# Changing a nanobody against a Bacteriovoracales DUF4174 protein

The target was a DUF4174 domain-containing protein from Bacteriovoracales.

Target sequence: MNSVILFSFLISGMLFSGEFRVIQCDETYHNLQSKVLKKNKFLAKDLKLQLQLKKEIQGCQLIGLDGGVKASSKKIFKLETLEALINSMPMRQAELREQGQNN

Starting nanobody (numbered sequentially, without an antibody scheme): QVQLVESGGGSVQAGGSLRLSCAASGNISIIAIMGWFRQGPGKEREGVASINTKFGFTYYTDSVKGRFTISQDNAKNTIYLQMNSLKPEDTAMYFCAGSKSPDDLRPLPGLYDYWGRGTQVTVSS

Predicted structure:
Amino acid sequence: MNSVILFSFLISGMLFSGEFRVIQCDETYHNLQSKVLKKNKFLAKDLKLQLQLKKEIQGCQLIGLDGGVKASSKKIFKLETLEALINSMPMRQAELREQGQNN
Amino acid sequence: QVQLVESGGGSVQAGGSLRLSCAASGNISIIAIMGWFRQGPGKEREGVASINTKFGFTYYTDSVKGRFTISQDNAKNTIYLQMNSLKPEDTAMYFCAGSKSPDDLRPLPGLYDYWGRGTQVTVSS
Repeated sequence: MNSVILFSFLISGMLFSGEFRVIQCDETYHNLQSKVLKKNKFLAKDLKLQLQLKKEIQGCQLIGLDGGVKASSKKIFKLETLEALINSMPMRQAELREQGQNN
Repeated sequence: QVQLVESGGGSVQAGGSLRLSCAASGNISIIAIMGWFRQGPGKEREGVASINTKFGFTYYTDSVKGRFTISQDNAKNTIYLQMNSLKPEDTAMYFCAGSKSPDDLRPLPGLYDYWGRGTQVTVSS
């Protein structure tokens, strides 16, 4: 087995974890949270939000680009509340600077 | 400097309730997350609950979900831990802690910069 194969898995895992913020919701709230994201699809895309089912939790939680838990809720998240939180984070500020430079 | 002072500990029967308080003073504007931790006899210190002080988001470890509630009173610079349906395994020294970083709500001891001295909670059968 050559080392190139091993490193491709590690690189892929790093890129996946750093590309999107993930909202994880249990079975009760996953579909309700999906409707909120679809209703606000441009903002959800701008914030790099993806939705994931996670049966092991109760309610919903937000995982940031660095893998940290940024928020937790017994129910769904309102997108404007997530926007305010995310915009306060250093990684989001760096994102916005890059977007301004790239136009 | 930040100072954190816990109060409200004591002894109760199983099934009972207690409310812990943690008053923060000093340069508290630098604190992004406040949390409760506990250390039982012969055990490592573990996280219990946390709150993002600006946005109010909370996190609970699984063993206390549904029984414990963290809250804050910004006017008094105080957080609370309402502990209901107490069990003997909740017996521990409870610590208030503060983190300068908002990066992770999970109450992991290594992420916290400021610590109170603790208050004892004892739950008897």

Every structure and binding outcome here is a prediction, with no measurement behind it.

## 1. Position 103

D to I at position 103, in the binder's CDR3, was predicted to be an improvement. The aspartate had formed a salt bridge with target K70, but it also sat near the like charge of target D66. Isoleucine gave up both interactions and kept the backbone hydrogen bond to K70. Relief from the repulsion may have outweighed the lost bridge. This mutant became the parent sequence.

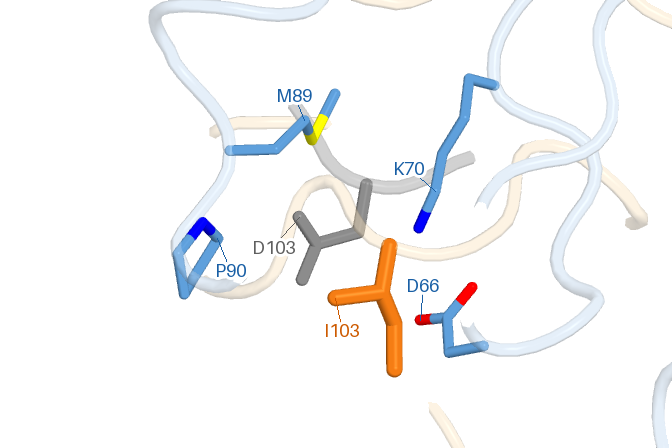
D to I at position 103, with the old side chain in gray, the new one in orange, and target D66, K70, M89 and P90 in blue. The close-ups each come from a single predicted structure, whose polar contacts are dashed; the text follows the consensus of the predictions, so the two can differ.

## 2. Position 105

Where L to M was made at position 105 in CDR3, predicted affinity slipped. Leucine had packed against target V69, K70 and A71, with a backbone-to-backbone hydrogen bond to V69. Methionine kept that bond but lost touch with A71, so the unbranched, more flexible side chain probably filled the site less well. Leucine stayed.

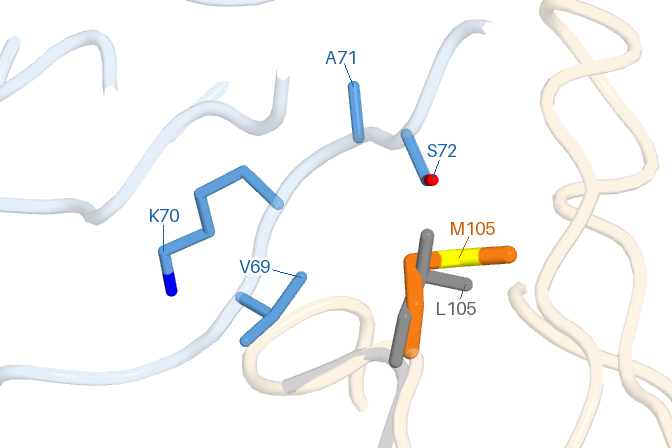
L to M at position 105, beside target V69, K70, A71 and S72.

## 3. Positions 105 and 111

With L to F at position 105 and L to Y at position 111, computed binding strength was far below that of the parent sequence. The mutant could not be placed reliably on the target. I suspected the bulky ring at 105, since binder L111, also in CDR3, had made no consistent contact, but the pair could not settle that. Neither change was kept.

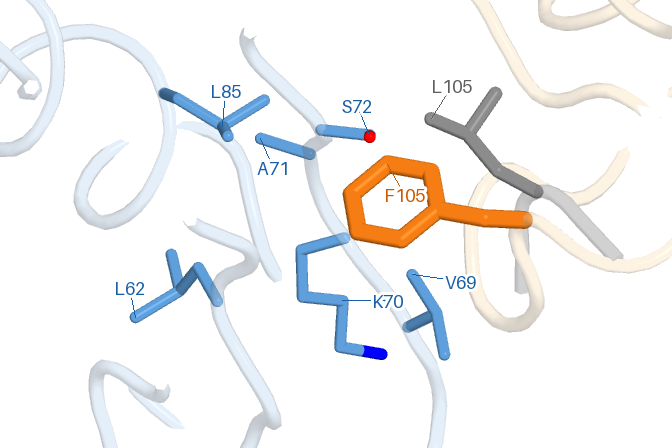
L to F at position 105, overlaid on the earlier design's pose near target L62, V69, K70, A71, S72 and L85.

## 4. Positions 58 and 111

With T to E at position 58 and L to R at position 111, the binder was predicted to hold the target more tightly. The contacts did not show why. Position 58, in CDR2, only grazed target S72 before and after, and neither residue at 111 engaged the target consistently. Both changes entered the parent sequence, and neither could be credited alone.

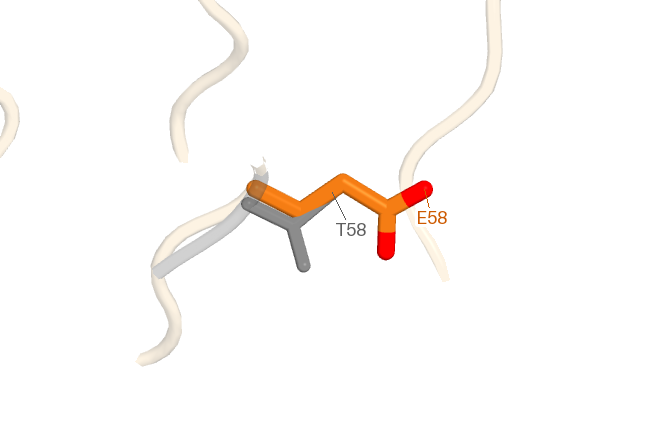
T to E at position 58, with no target residue near enough to be drawn.

## 5. Position 55

F to G at position 55, in CDR2, was a large predicted setback. The phenylalanine had lain against A84, L85 and S88 on a target helix. Glycine has no side chain to cover that surface and also loosens the backbone, which may be why no dependable binding pose emerged. The change was dropped.

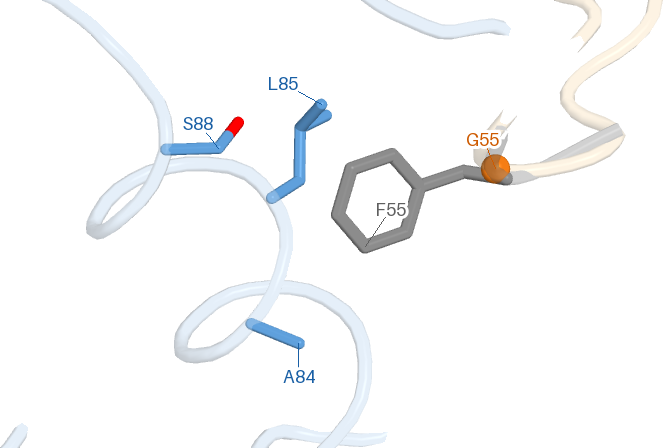
F to G at position 55, next to target A84, L85 and S88.

## 6. Position 104

Where D to E was made at position 104 in CDR3, modelled affinity climbed. Both acids packed against target G68, but the longer glutamate lacked the aspartate's hydrogen bond to the backbone of target V69. Binder R106 also lost a hydrogen bond to the backbone of target G67. Those losses left the gain unexplained. E104 joined the parent sequence, which now carried E58, I103, E104 and R111.

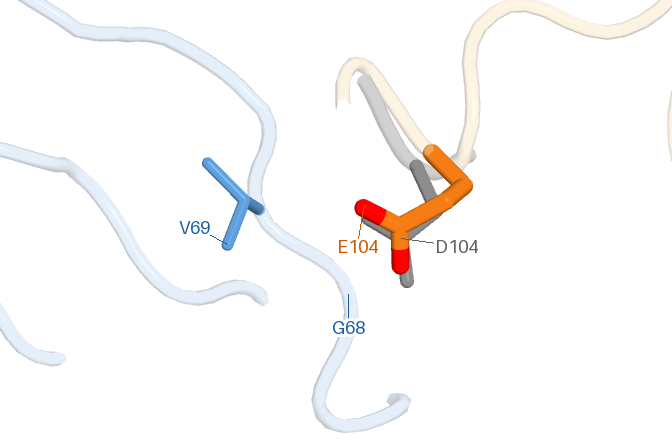
D to E at position 104, alongside target G68 and V69.

## 7. Position 106

Predicted binding strength with R to K at position 106, in CDR3, was lower than for the parent sequence. Both side chains rested on target V69 and both are positive, so charge alone did not seem to be enough. Arginine's longer reach and flat guanidinium group may have suited this target loop better. It was retained.

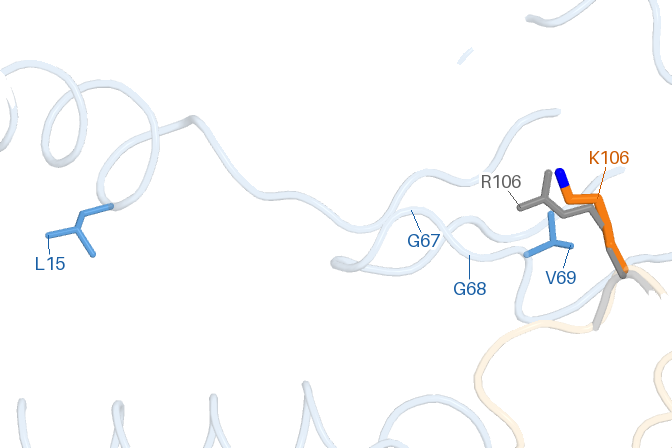
R to K at position 106, near target L15, G67, G68 and V69.

## 8. Position 55

With F to I at position 55, the binder appeared to bind much less tightly in the model. Isoleucine still touched target A84 and L85 but no longer reached S88. It is hydrophobic too, so the loss suggested that the size or flatness of the ring mattered. F55 remained.

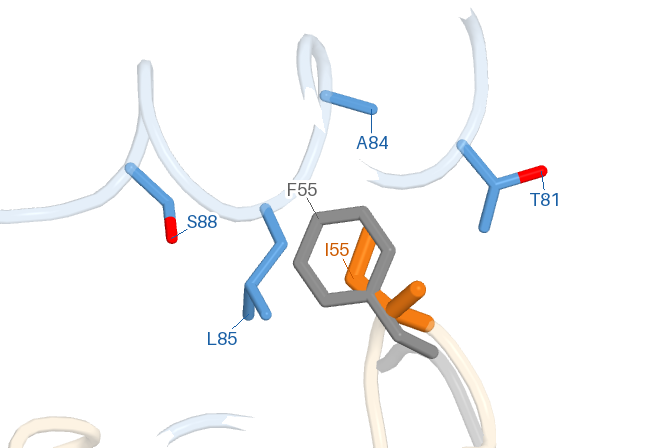
F to I at position 55, against target T81, A84, L85 and S88.

## 9. Position 105

L to E at position 105 was predicted to be a major step backward. No trustworthy pose was found, so there were no new contacts to inspect. A carboxylate in leucine's place, against target V69 and A71, would probably have to shed water with little in return, even with target K70 nearby. The parent sequence stood.

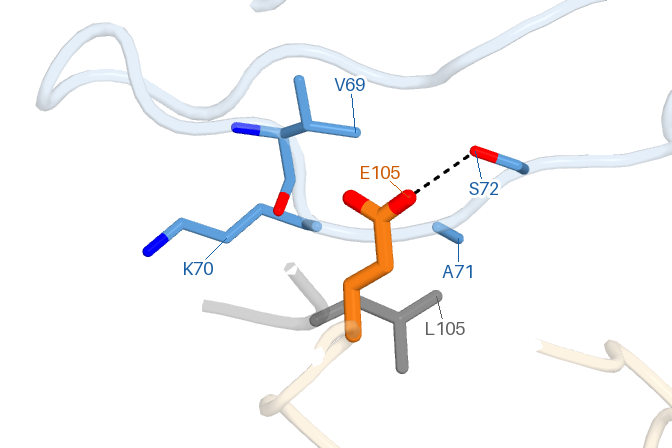
L to E at position 105, by target V69, K70, A71 and S72.

## 10. Position 55

Where F to N was made at position 55, expected affinity fell sharply, and the mutant's placement on the target was uncertain. Asparagine is smaller and polar, and was presumably a poor substitute for a ring lying on the nonpolar side chains of target A84 and L85. It was not adopted.

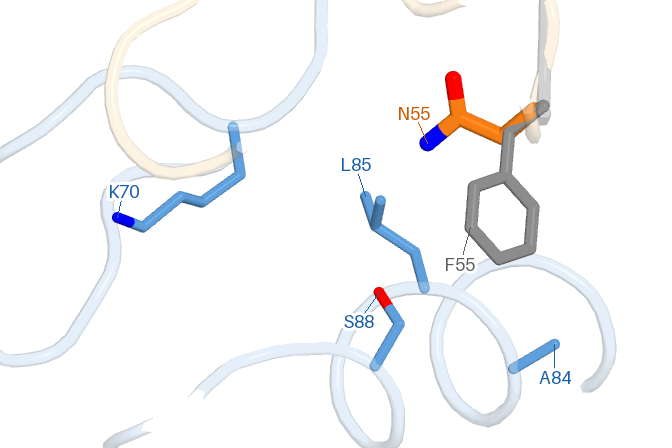
F to N at position 55, superimposed on the earlier design's pose with target K70, A84, L85 and S88.

## 11. Position 55

Computed binding strength for the mutant with F to L at position 55 was far lower than for the parent sequence. Like isoleucine, leucine held on to target A84 and L85 and lost S88. Moving the branch point had not helped, which again pointed to a need for the broad aromatic face. Phenylalanine was kept.

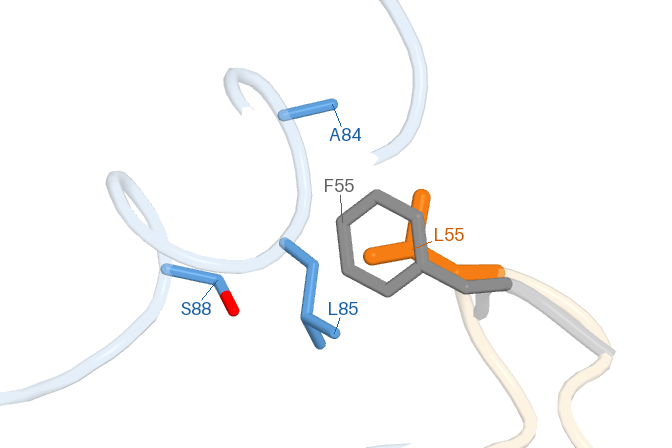
F to L at position 55, with target A84, L85 and S88.

## 12. Position 106

With R to V at position 106, the binder was predicted to bind far more weakly. Valine still packed on target V69, so that contact did not account for the drop. Lysine had cost less, which suggested that length, positive charge or both were useful here, perhaps partly in shaping CDR3. R106 stayed.

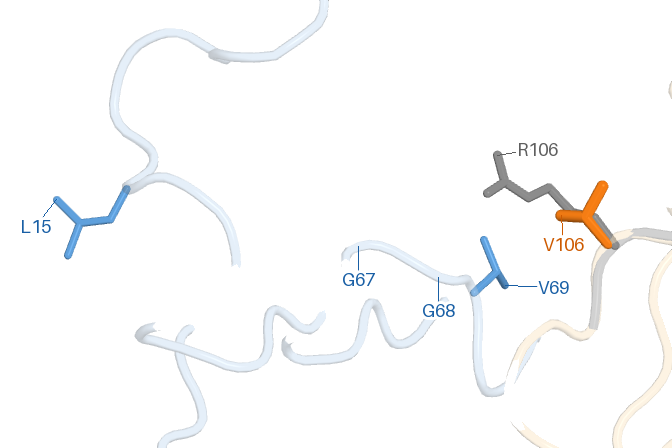
R to V at position 106, close to target L15, G67, G68 and V69.

## 13. Position 105

L to Y at position 105 was a severe setback in the prediction, and gave no credible pose. The large, rigid ring probably could not fit where leucine had nestled against target V69, K70 and A71. This showed that an aromatic residue at 105 could do the damage without any change at 111. The mutant was discarded.

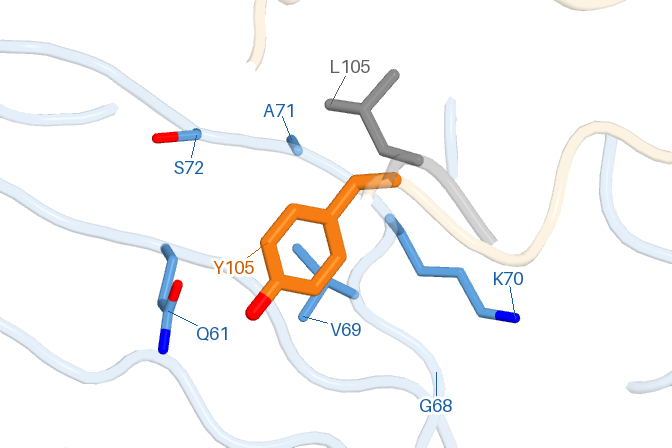
L to Y at position 105, laid over the earlier design's pose among target Q61, G68, V69, K70, A71 and S72.

## 14. Position 55

Where F to V was made at position 55, modelled affinity dropped steeply. The short valine reached only target L85, leaving behind A84 and S88. That fitted the idea that this position had to span the helix surface, and the parent sequence was unchanged.

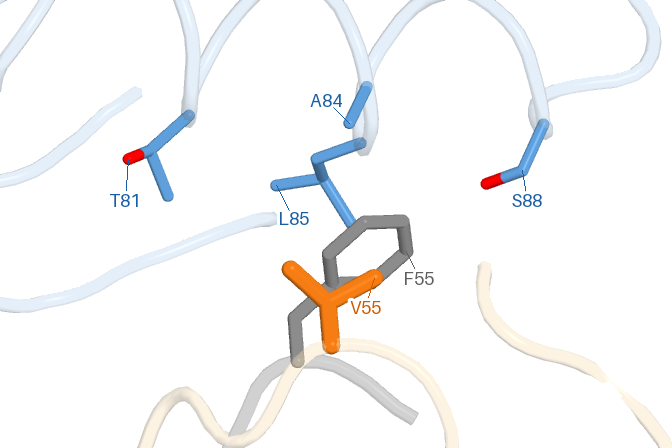
F to V at position 55, facing target T81, A84, L85 and S88.

## 15. Positions 103 and 105

With I to P at position 103 and L to V at position 105, predicted binding strength was far under that of the parent sequence, and no pose could be trusted. In the parent sequence, I103 had a backbone hydrogen bond to target K70 and by now also packed on target P90. Proline restricts the backbone and has no amide hydrogen to donate, while valine has less reach than leucine. Either could have upset CDR3, and both were rejected.

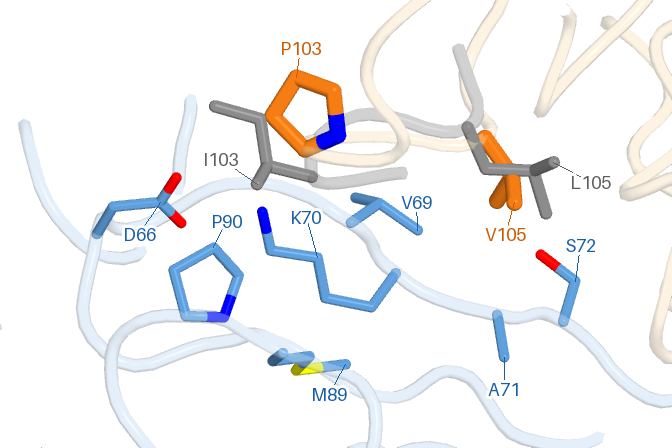
I to P at position 103 and L to V at position 105, with target D66, V69, K70, A71, S72, M89 and P90.

## 16. Positions 55 and 105

With F to G at position 55 and L to H at position 105, the binder was expected to bind much less tightly. It had no convincing pose on the target. Glycine at 55 had already done as much by itself, so little could be learned about histidine, beyond its failure to rescue the mutant. Neither change went forward.

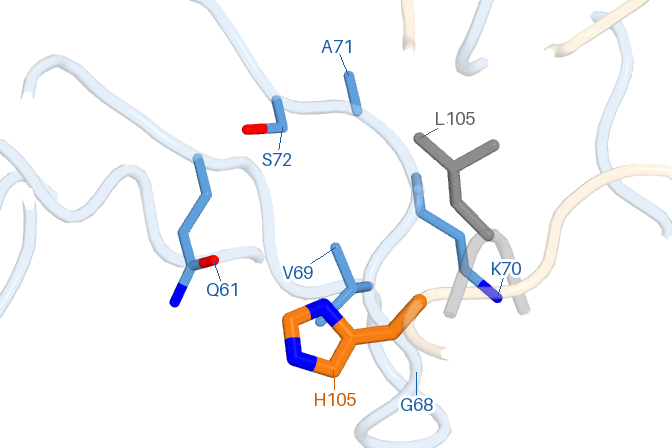
L to H at position 105, placed on the earlier design's pose beside target Q61, G68, V69, K70, A71 and S72.

## 17. Positions 57 and 58

F to L at position 57 together with E to D at position 58 was a large predicted loss. Binder F57, in CDR2, had linked A71 on the target strand with F77 and the helix residues T81 and L85. Leucine kept only L85, while either acid at 58 merely brushed target S72. The missing ring was the likelier cause, though it was not tested alone. F57 and E58 were retained.

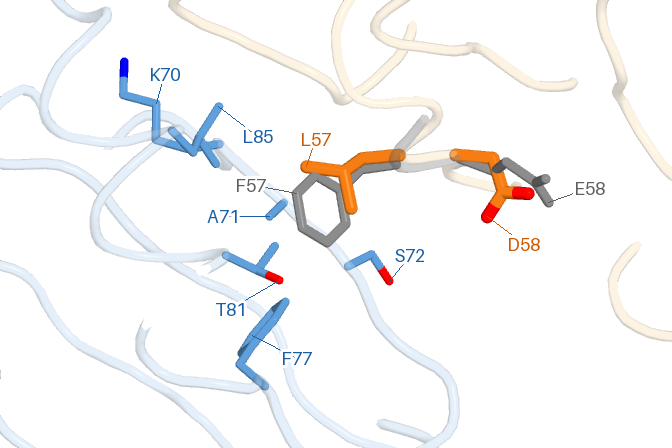
F to L at position 57 and E to D at position 58, near target K70, A71, S72, F77, T81 and L85.

## 18. Position 103

Where I to W was made at position 103, computed affinity fell a long way. Tryptophan kept the backbone hydrogen bond to target K70 and the packing on P90, and added contact with M89. However, binder P102 lost its own contact with M89, and binder F55 came away from target S88. The big indole seemed to have gained its contact by displacing its neighbors. Isoleucine stayed.

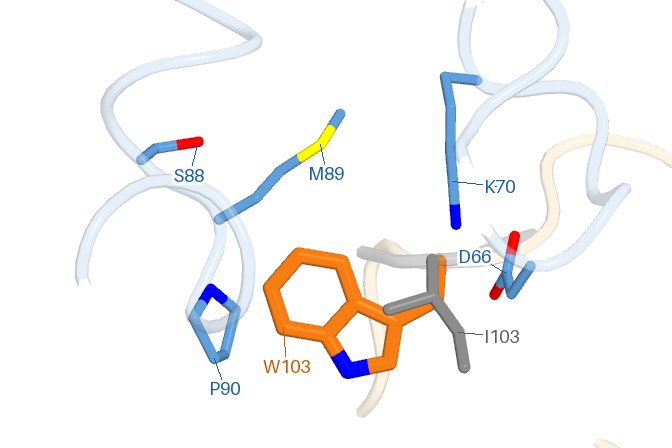
I to W at position 103, among target D66, K70, S88, M89 and P90.

## 19. Positions 59 and 103

With Y to F at position 59 and I to L at position 103, predicted binding strength was about level with the parent sequence. Binder Y59, in CDR2, had packed on target V69 in the starting design but now only skimmed S72, and phenylalanine made faint contact with Q61, V69 and S72. Leucine at 103 kept the backbone hydrogen bond to target K70 but lost P90. Both changes may have been tolerated, or they may have offset each other. The parent sequence was kept.

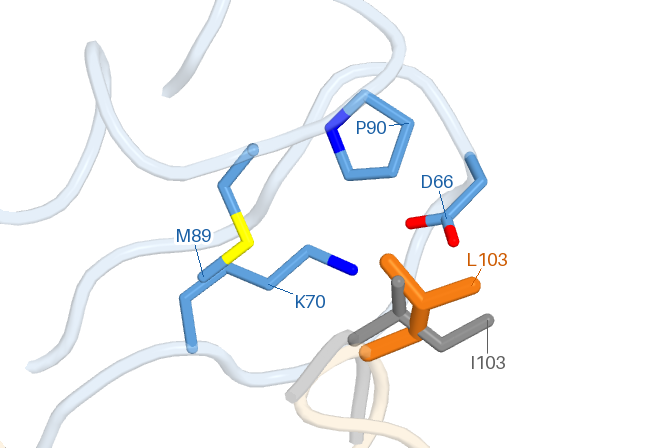
I to L at position 103, next to target D66, K70, M89 and P90.

## The resulting design

The best design was mutant 6, carrying T to E at position 58, D to I at position 103, D to E at position 104 and L to R at position 111. It was predicted to bind far better than the starting nanobody, although confidence in its modelled interface was only moderate.

Final sequence: QVQLVESGGGSVQAGGSLRLSCAASGNISIIAIMGWFRQGPGKEREGVASINTKFGFEYYTDSVKGRFTISQDNAKNTIYLQMNSLKPEDTAMYFCAGSKSPIELRPLPGRYDYWGRGTQVTVSS

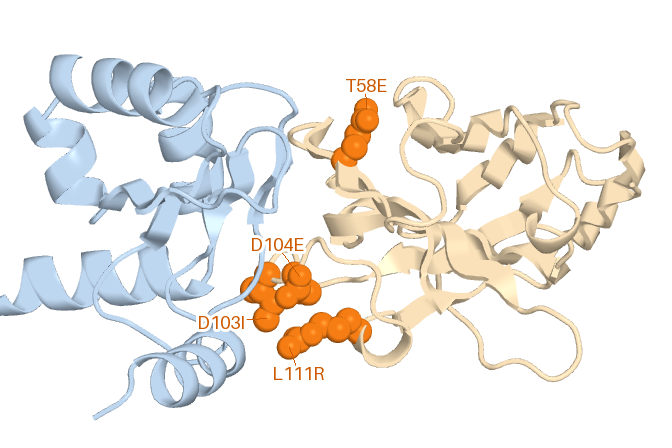
The whole final complex, with the target in pale blue, the binder in pale orange and the side chains that differ from the start as orange spheres.

## What this target wanted from a binder

The predictions favored broad aromatic side chains in CDR2. Binder F55 covered target A84, L85 and S88, and every smaller replacement fared far worse. Binder F57 reached across target A71, F77, T81 and L85, though the case for it rested on a paired change.

In CDR3, they favored leucine at 105, packed along target V69 to A71 and hydrogen bonded through its backbone to V69. At 103 they favored a medium-sized aliphatic residue that preserved the backbone bond to target K70 and left room for binder P102 on target M89. Glutamate was preferred to aspartate at 104, and arginine to lysine or valine at 106, for reasons the contacts did not reveal. E58 and R111 helped as a pair, with almost no target contact.

The things to avoid, by these predictions, were shrinking the CDR2 rings, putting an acid or an aromatic ring at 105, shortening 106, and giving 103 either tryptophan's bulk or a negative charge next to target D66.